The starting design is a 120-residue nanobody with no reliably predicted resting place on its target, a STAS domain-containing protein from Streptomyces. All structures and binding effects here are inferred by computation, not observed in experiments.

The target sequence is: MLEVVHRDDDLVVAALPEDVDLFAAESLRAEIERLLGQGCRRLVLDASRTAYLDSTGVSLMLSWRRRLEERQGALVLAGPNEHLRRMMWILGLEEILPAYATVLEAQARVGRGLSQRPAAEDTGDTQGLEGASEV

The starting nanobody is: QVQLQESGGGLVQPGGSLRLSCAASGLTGGIFNMSWYRQAPGKERELVATTDVLYDRTQYADSVKGRFTISRDNAKNTVSLQMNSLKPEDTAVYYCNLQTIRGDDVDNYWGQGTQVTVSS

Predicted structure:
């Protein structure tokens, strides 16, 4: 079960369970859908209690990262043990799913630079506002 | 294009054995997970066995544990399911599932299935 431990605006800190695997997947996915629906854009996943993460768990986290980035947000990990860090390295995911030693550090770093989204790639015009349905 | 070819299904008497095989071709990413699922008429597709390449671990549904063995040959991109002591309840279409990863892209591929029928 994913446990939300802190929320501030669009930033959420949530604790991963001990096992992040096929059996946890449905519950984890459901909670993430709820957080996204409530406006989460910056997500810190506290992995300090996670002992096991299989290919299903990795696949879920990559999907969540992609969805958050589509919303100009970010996903980072906090406190993964040495085994999890080594696994992420083997998979080539260190830059894709950045990890920090503590939740506090991860909170400070999540989303840094996100305002780099191409604000101008919208057309640079602010059209009539019914455009809410347009875009 | 990625293709999965299942083989080895058929008709067998209770207590018999079959070996399913699934060969993958056209892969553009690394194999991440290999699994067998099955679906009996009127039932949901269920996991039978899975092997996680990263952890070199296998897991089995309780209903097949001790009777079925999943194995893989990474050099040939092949996963096999040895099914012993078959029961009528094992009658189903068996599907191979393959997950690949490249960068942050995880893709799922399914075979078209192979029929296993256990009947007197």
């Amino acid at each position: 079960m994913l446990e939300v431990v802190h929320r501030d605006d669009d930033l959420v800190v949530a604790a991963l369970p001990e096992d992040v695997d096929l059996f946890a997947a449905e519950s984890l996915r459901a909670e993430i859908e709820r957080l996204l629906g409530q406006g989460c854009r910056r997500l810190v996943l506290d992995a300090s209690r996670t002992a096991y993460l299989d290919s299903t768990g990795v696949s879920l986290m990559l999907s969540w990262r992609r969805r958050l980035e589509e919303r100009q947000g970010a996903l980072v990990l906090a406190g993964p043990n040495e085994h999890l860090r080594r696994m992420m390295w083997i998979l080539g995911l260190e830059e894709i799913l950045p990890a920090y030693a503590t939740v506090l550090e991860a909170q400070a770093r999540v989303g840094r630079g996100l305002s780099q989204r191409p604000a101008a790639e919208d057309t640079g015009d602010t059209q009539g506002l019914e455009g809410a349905s347009e875009v | 294009q990625v293709q999965l070819q299942e083989s080895g299904g058929g008709l067998v008497q209770p207590g018999g054995s079959l070996r399913l095989s699934c060969a993958a071709s056209g892969l553009t990413g690394g194999i991440f997970n290999m699994s067998w699922y099955r679906q009996a008429p009127g039932k949901e597709r269920e996991l039978v066995a899975t092997t996680d390449v990263l952890y070199d671990r296998t897991q089995y549904a309780d209903s097949v544990k001790g009777r079925f063995t999943i194995s893989r040959d990474n050099a040939k991109n092949t996963v096999s399911l040895q099914m012993n002591s078959l029961k009528p309840e094992d009658t189903a279409v068996y599907y191979c599932n393959l997950q690949t990863i490249r960068g942050d892209d995880v893709d799922n591929y399914w075979g078209q299935g192979t029929q296993v029928t256990v009947s007197s």

Numbering runs sequentially along each chain, without an antibody scheme. Substitutions are made in the template, the best binder so far.

Is binding preserved with D to N at position 52 and L to D at 54, both in CDR2, plus G to L at 103 in CDR3? No, predicted binding is reduced. Neither design docks convincingly, so contacts cannot explain why.

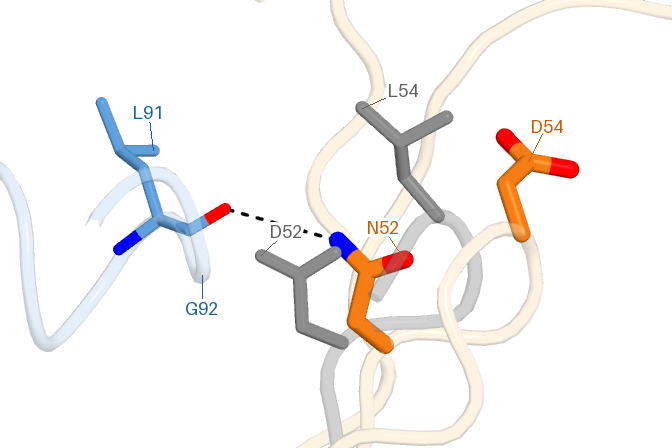
D to N at 52 and L to D at 54 near target L91 and G92, with old side chains gray, new ones orange and target residues blue. In every panel, a dashed line is a polar contact in that particular model; the text counts only contacts that most of the models share.

We want something at least as good as the template. Does D to L at position 52 with L to W at 54 clear that bar? No, it is predicted to fall short, and its placement remains uncertain.

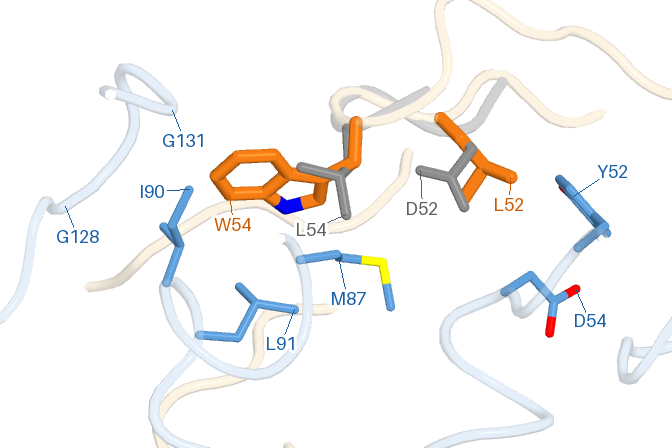
D to L at 52 and L to W at 54, with target Y52, M87 and I90.

Is it correct that D to S at position 52 with L to F at 54 outperforms the template? No, predicted performance is on par, and the template stays. A defined pose does emerge. Binder S52 grazes target Y52, while F54 rests against target M87, I90 and L91 and hydrogen-bonds through its backbone to H83.

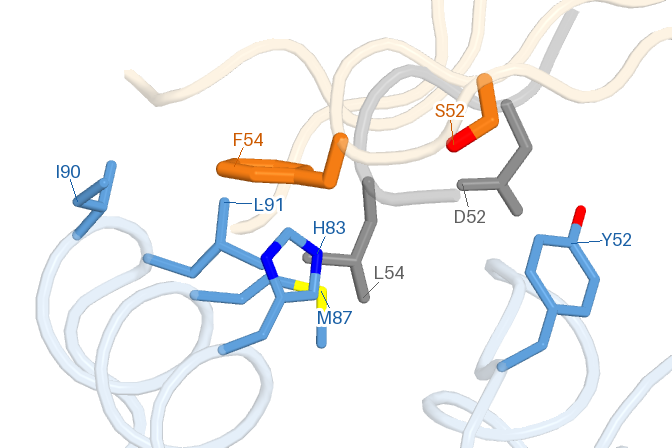
D to S at 52 and L to F at 54, with target Y52, H83 and M87.

Should we expect a boost from L to E at position 54 with Q to M at 59, also in CDR2? No, expect a decline. There is no dependable pose to interpret.

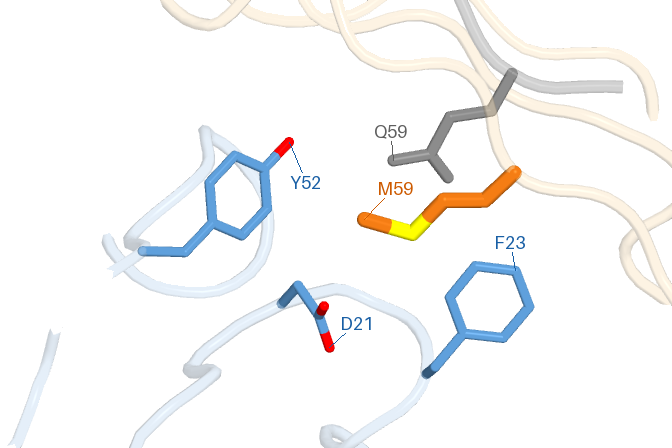
Q to M at 59, with target D21, F23 and Y52.

What do D to G at position 52 and R to K at 57 do to complex formation? It is predicted to be disfavoured, again without a settled position for CDR2.

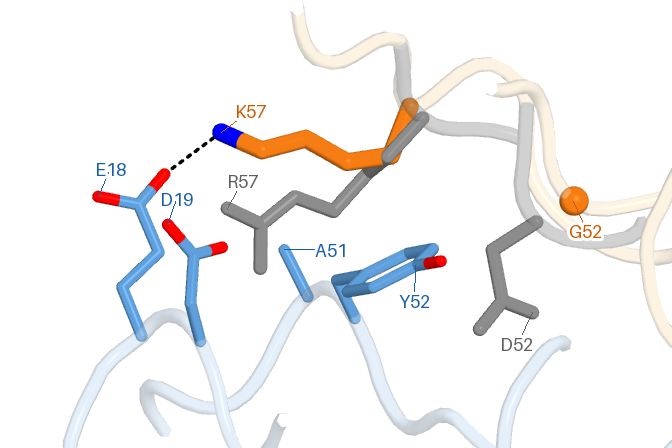
D to G at 52 and R to K at 57, with target D19 and Y52.

L to N at position 54 with Y to S at 55: good idea or bad? Bad by prediction, as binding drops. Docking stays too uncertain to offer a reason.

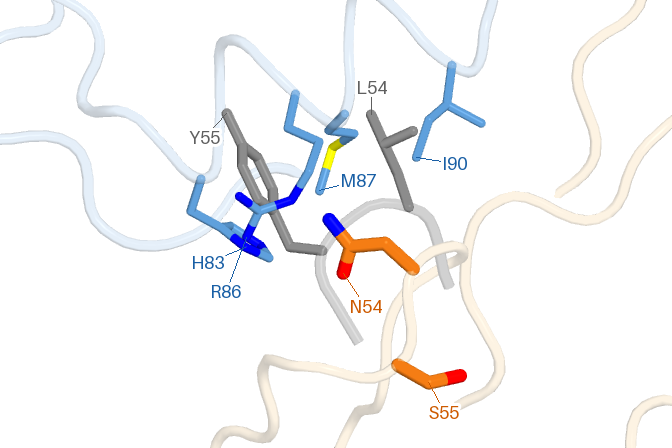
L to N at 54 and Y to S at 55, with target H83, R86 and M87.

Is binding preserved with D to N at position 52 and L to F at 54? Preserved and greatly improved, in the prediction, and this becomes the template. Binder F54 again covers target M87, I90 and L91, while N52 lies against target Y52 and hydrogen-bonds to the L53 backbone. Only position 52 separates this from the serine variant, so the longer amide probably supplies an anchor that serine cannot reach.

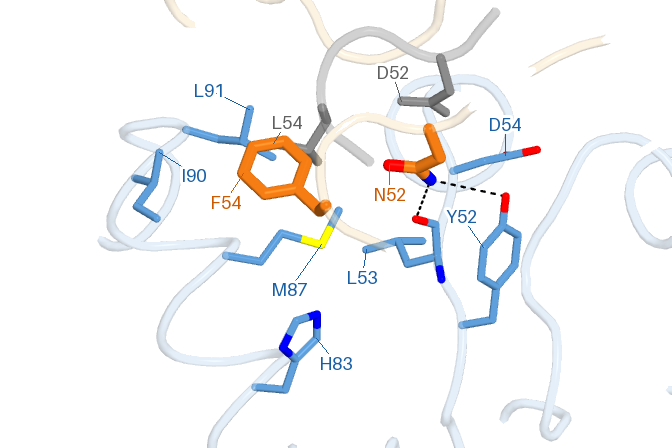
D to N at 52 and L to F at 54, with target Y52, L53, M87 and L91.

In CDR1, binder F32 touches target D54, S55, V58, M87 and L91. Binder Y55 meets target Y52, H83 and M87 and hydrogen-bonds to the L53 backbone. Do F to I at position 32, F to L at 54 and Y to F at 55 together meet the template's standard? No, predicted binding falls short. Binder I32 keeps only target S55 and L91, L54 loses the bond to target H83, and F55 trades its hydrogen bond for packing on target L53. These losses may outweigh a new contact between binder V106 and target V58.

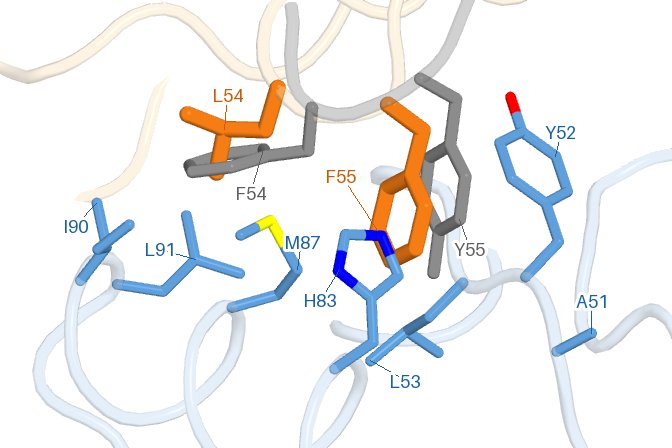
F to L at 54 and Y to F at 55, with target Y52, H83 and M87.

Binder I101, in CDR3, touches target V58 and L91. Is it fair to say that I to L at position 101 with Y to W at 55 beats the template? No, it is predicted to do far worse, and the pose becomes unreliable. Tryptophan may be too bulky, but either substitution could be responsible.

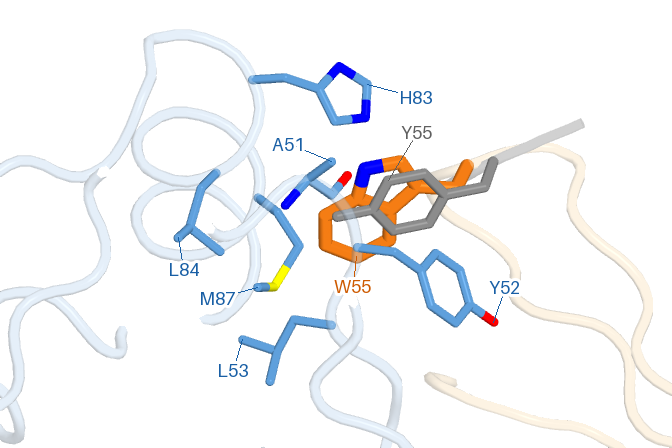
Y to W at 55, with target Y52, H83, L84 and M87.

Binder N33 hydrogen-bonds to the side chain and backbone of target S55. Should we expect a boost from N to D at position 33, F to I at 32 and Y to F at 55? Yes, a boost is predicted, and all three enter the template. Binder D33 keeps both bonds despite the like charge of target D54 nearby. Binder I32 touches target D54, S55, V58 and L91, F55 adds packing on target L53, and V106 reaches target V58. Compared with the earlier variant carrying I32 and F55, this one keeps F54 and adds D33, and either difference could matter.

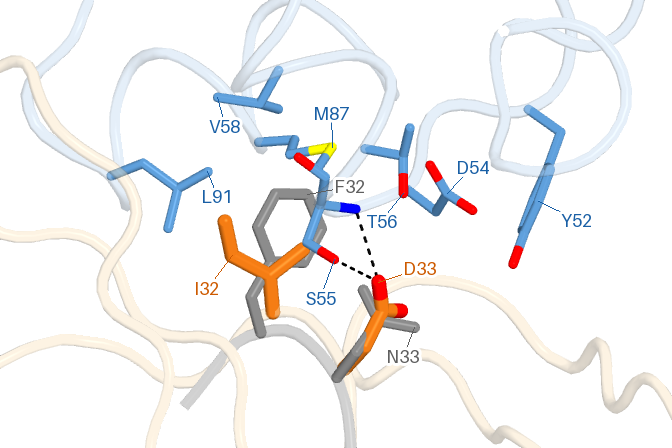
F to I at 32 and N to D at 33, with target D54, S55 and V58.

Binder G103 only brushes target L93 and I96. What happens to complex formation with G to L at position 103, F to L at 54 and F to M at 55? It is predicted to be strongly disfavoured. Packing partners at these positions persist, and binder L47 gains target L22 and F23, but the bond to target H83 disappears and binder I32 leaves target V58. Perhaps the two rings fill this surface better than flexible chains do.

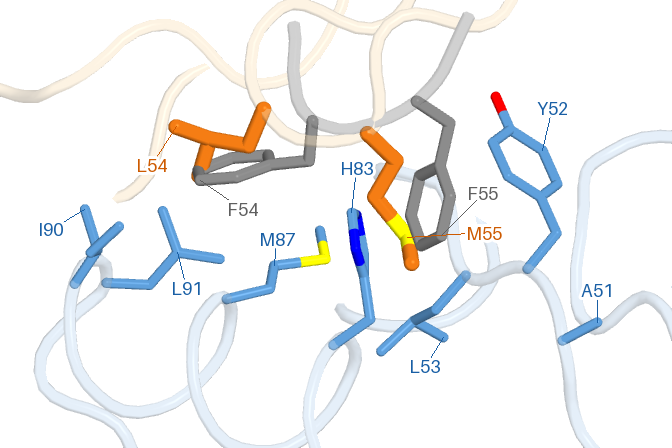
F to L at 54 and F to M at 55, with target Y52, H83, M87 and I90.

Binder I32 and F54 share target L91. How about I to Y at position 32, F to N at 54 and G to F at 103: good idea or bad? Bad, as predicted binding drops sharply. Binder Y32 bonds to the target L53 backbone, but N52 stops doing so. Binder N54 gives up the hydrophobic packing, F103 makes little contact, and salt bridges from binder D104 and D105 to target R65 and R66 vanish. Lost packing at 54 plausibly contributes.

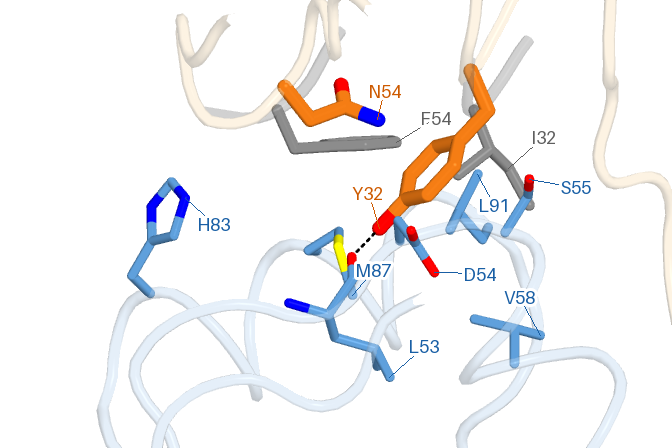
I to Y at 32 and F to N at 54, with target L53, H83, M87 and L91.

Binder D33, N52 and F55 hold the target around S55, L53 and Y52. Does binding survive D to L at position 33, N to Q at 52 and F to D at 55? No, it is predicted to be greatly reduced, with no trustworthy pose. Disturbing both polar anchors while putting charge on a largely nonpolar patch is probably too much.

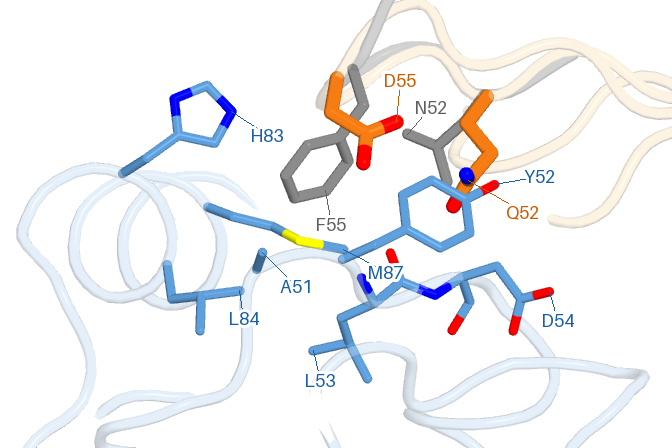
N to Q at 52 and F to D at 55, overlaid on the template's pose, with target Y52, L53 and H83.

Does D to Y at position 33, beside target S55, with G to A at 103 at least match the template? No, it falls far short in the prediction and no longer docks clearly. A ring may not fit where aspartate makes its hydrogen bonds, though losing glycine could also alter CDR3.

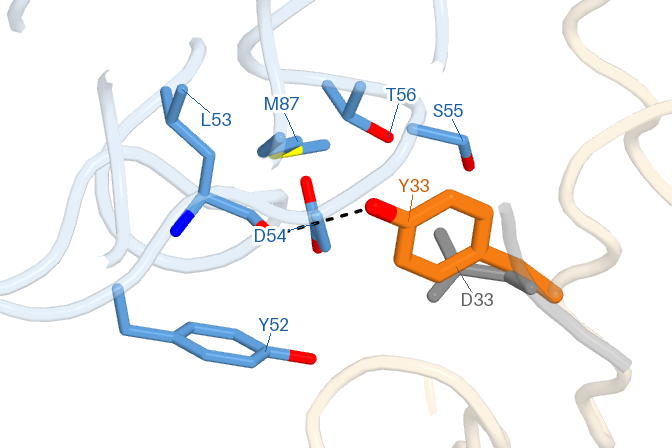
D to Y at 33, with target D54, S55 and T56.

Binder R57 and D105 form salt bridges with target D19 and R66, respectively. Is it correct that R to I at position 57 with D to V at 105 outperforms the template? No, it is predicted to underperform. Binder I57 retains arginine's contact with target Y52, but V105 finds no lasting partner and V106 leaves target V58. Losing both charge pairs is the likely cost.

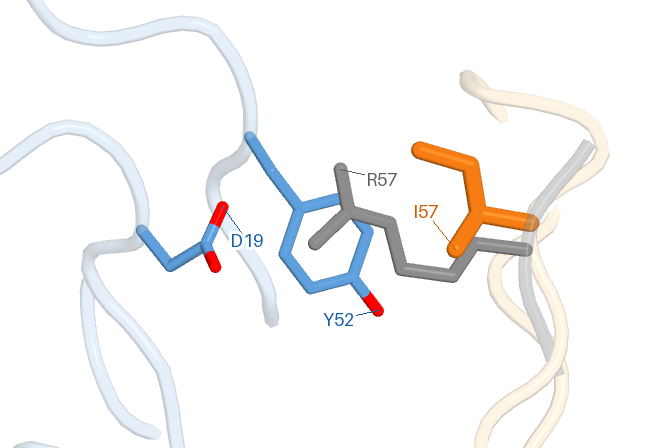
R to I at 57, with target D19 and Y52.

Binder G30, in CDR1, has no consistent contact, while I101 now touches target L91 and L93. Should we expect a boost from G to I at position 30 with I to F at 101? Yes, a boost is predicted, and both are kept. Binder I30 reaches target I90 and L91, and F101 spans target V58, L62, L91 and L93. This wider hydrophobic coverage seems to outweigh some lost packing by binder I32 and D33 and the loss of the D104 bridge to target R65, though neither substitution is tested alone.

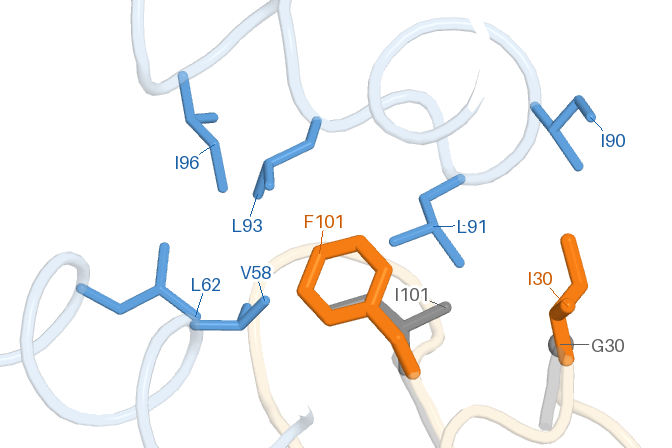
G to I at 30 and I to F at 101, with target V58, L62, I90, L91 and L93.

This variant is the best overall, predicted to bind far better than the start: QVQLQESGGGLVQPGGSLRLSCAASGLTGIIIDMSWYRQAPGKERELVATTNVFFDRTQYADSVKGRFTISRDNAKNTVSLQMNSLKPEDTAVYYCNLQTFRGDDVDNYWGQGTQVTVSS

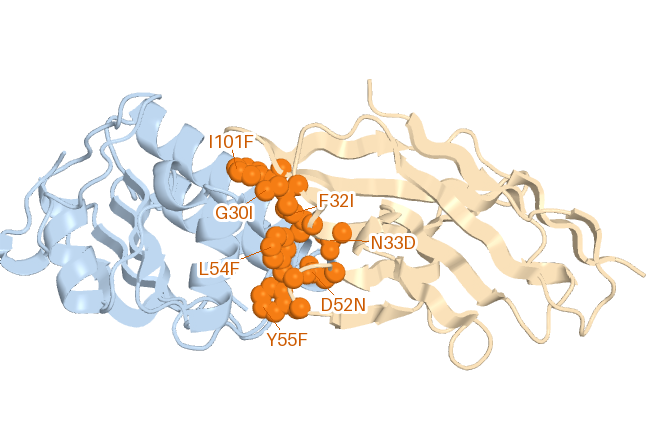
The whole final complex, target pale blue and binder pale orange, with side chains that differ from the start as orange spheres.

What, then, does this target want? The predictions favour hydrophobic coverage of its helices: binder F54 and I30 around target I90 and L91, F55 against target H83 and M87, I32 beside target S55 and L91, and F101 and V106 around target V58. They also favour compact polar anchors, with binder N52 bonding to the target L53 backbone and D33, joined by Q99, bonding to target S55. Binder R57 supplies a positive charge for target D19.

The predictions discourage giving up phenylalanine at binder positions 54 and 55, placing bulky hydrophobic residues at 33, and stripping the charges from 57 and 105, and no variant that enlarges G103 improves. Because these substitutions come in groups, the advice is firmer for the combinations than for any single position.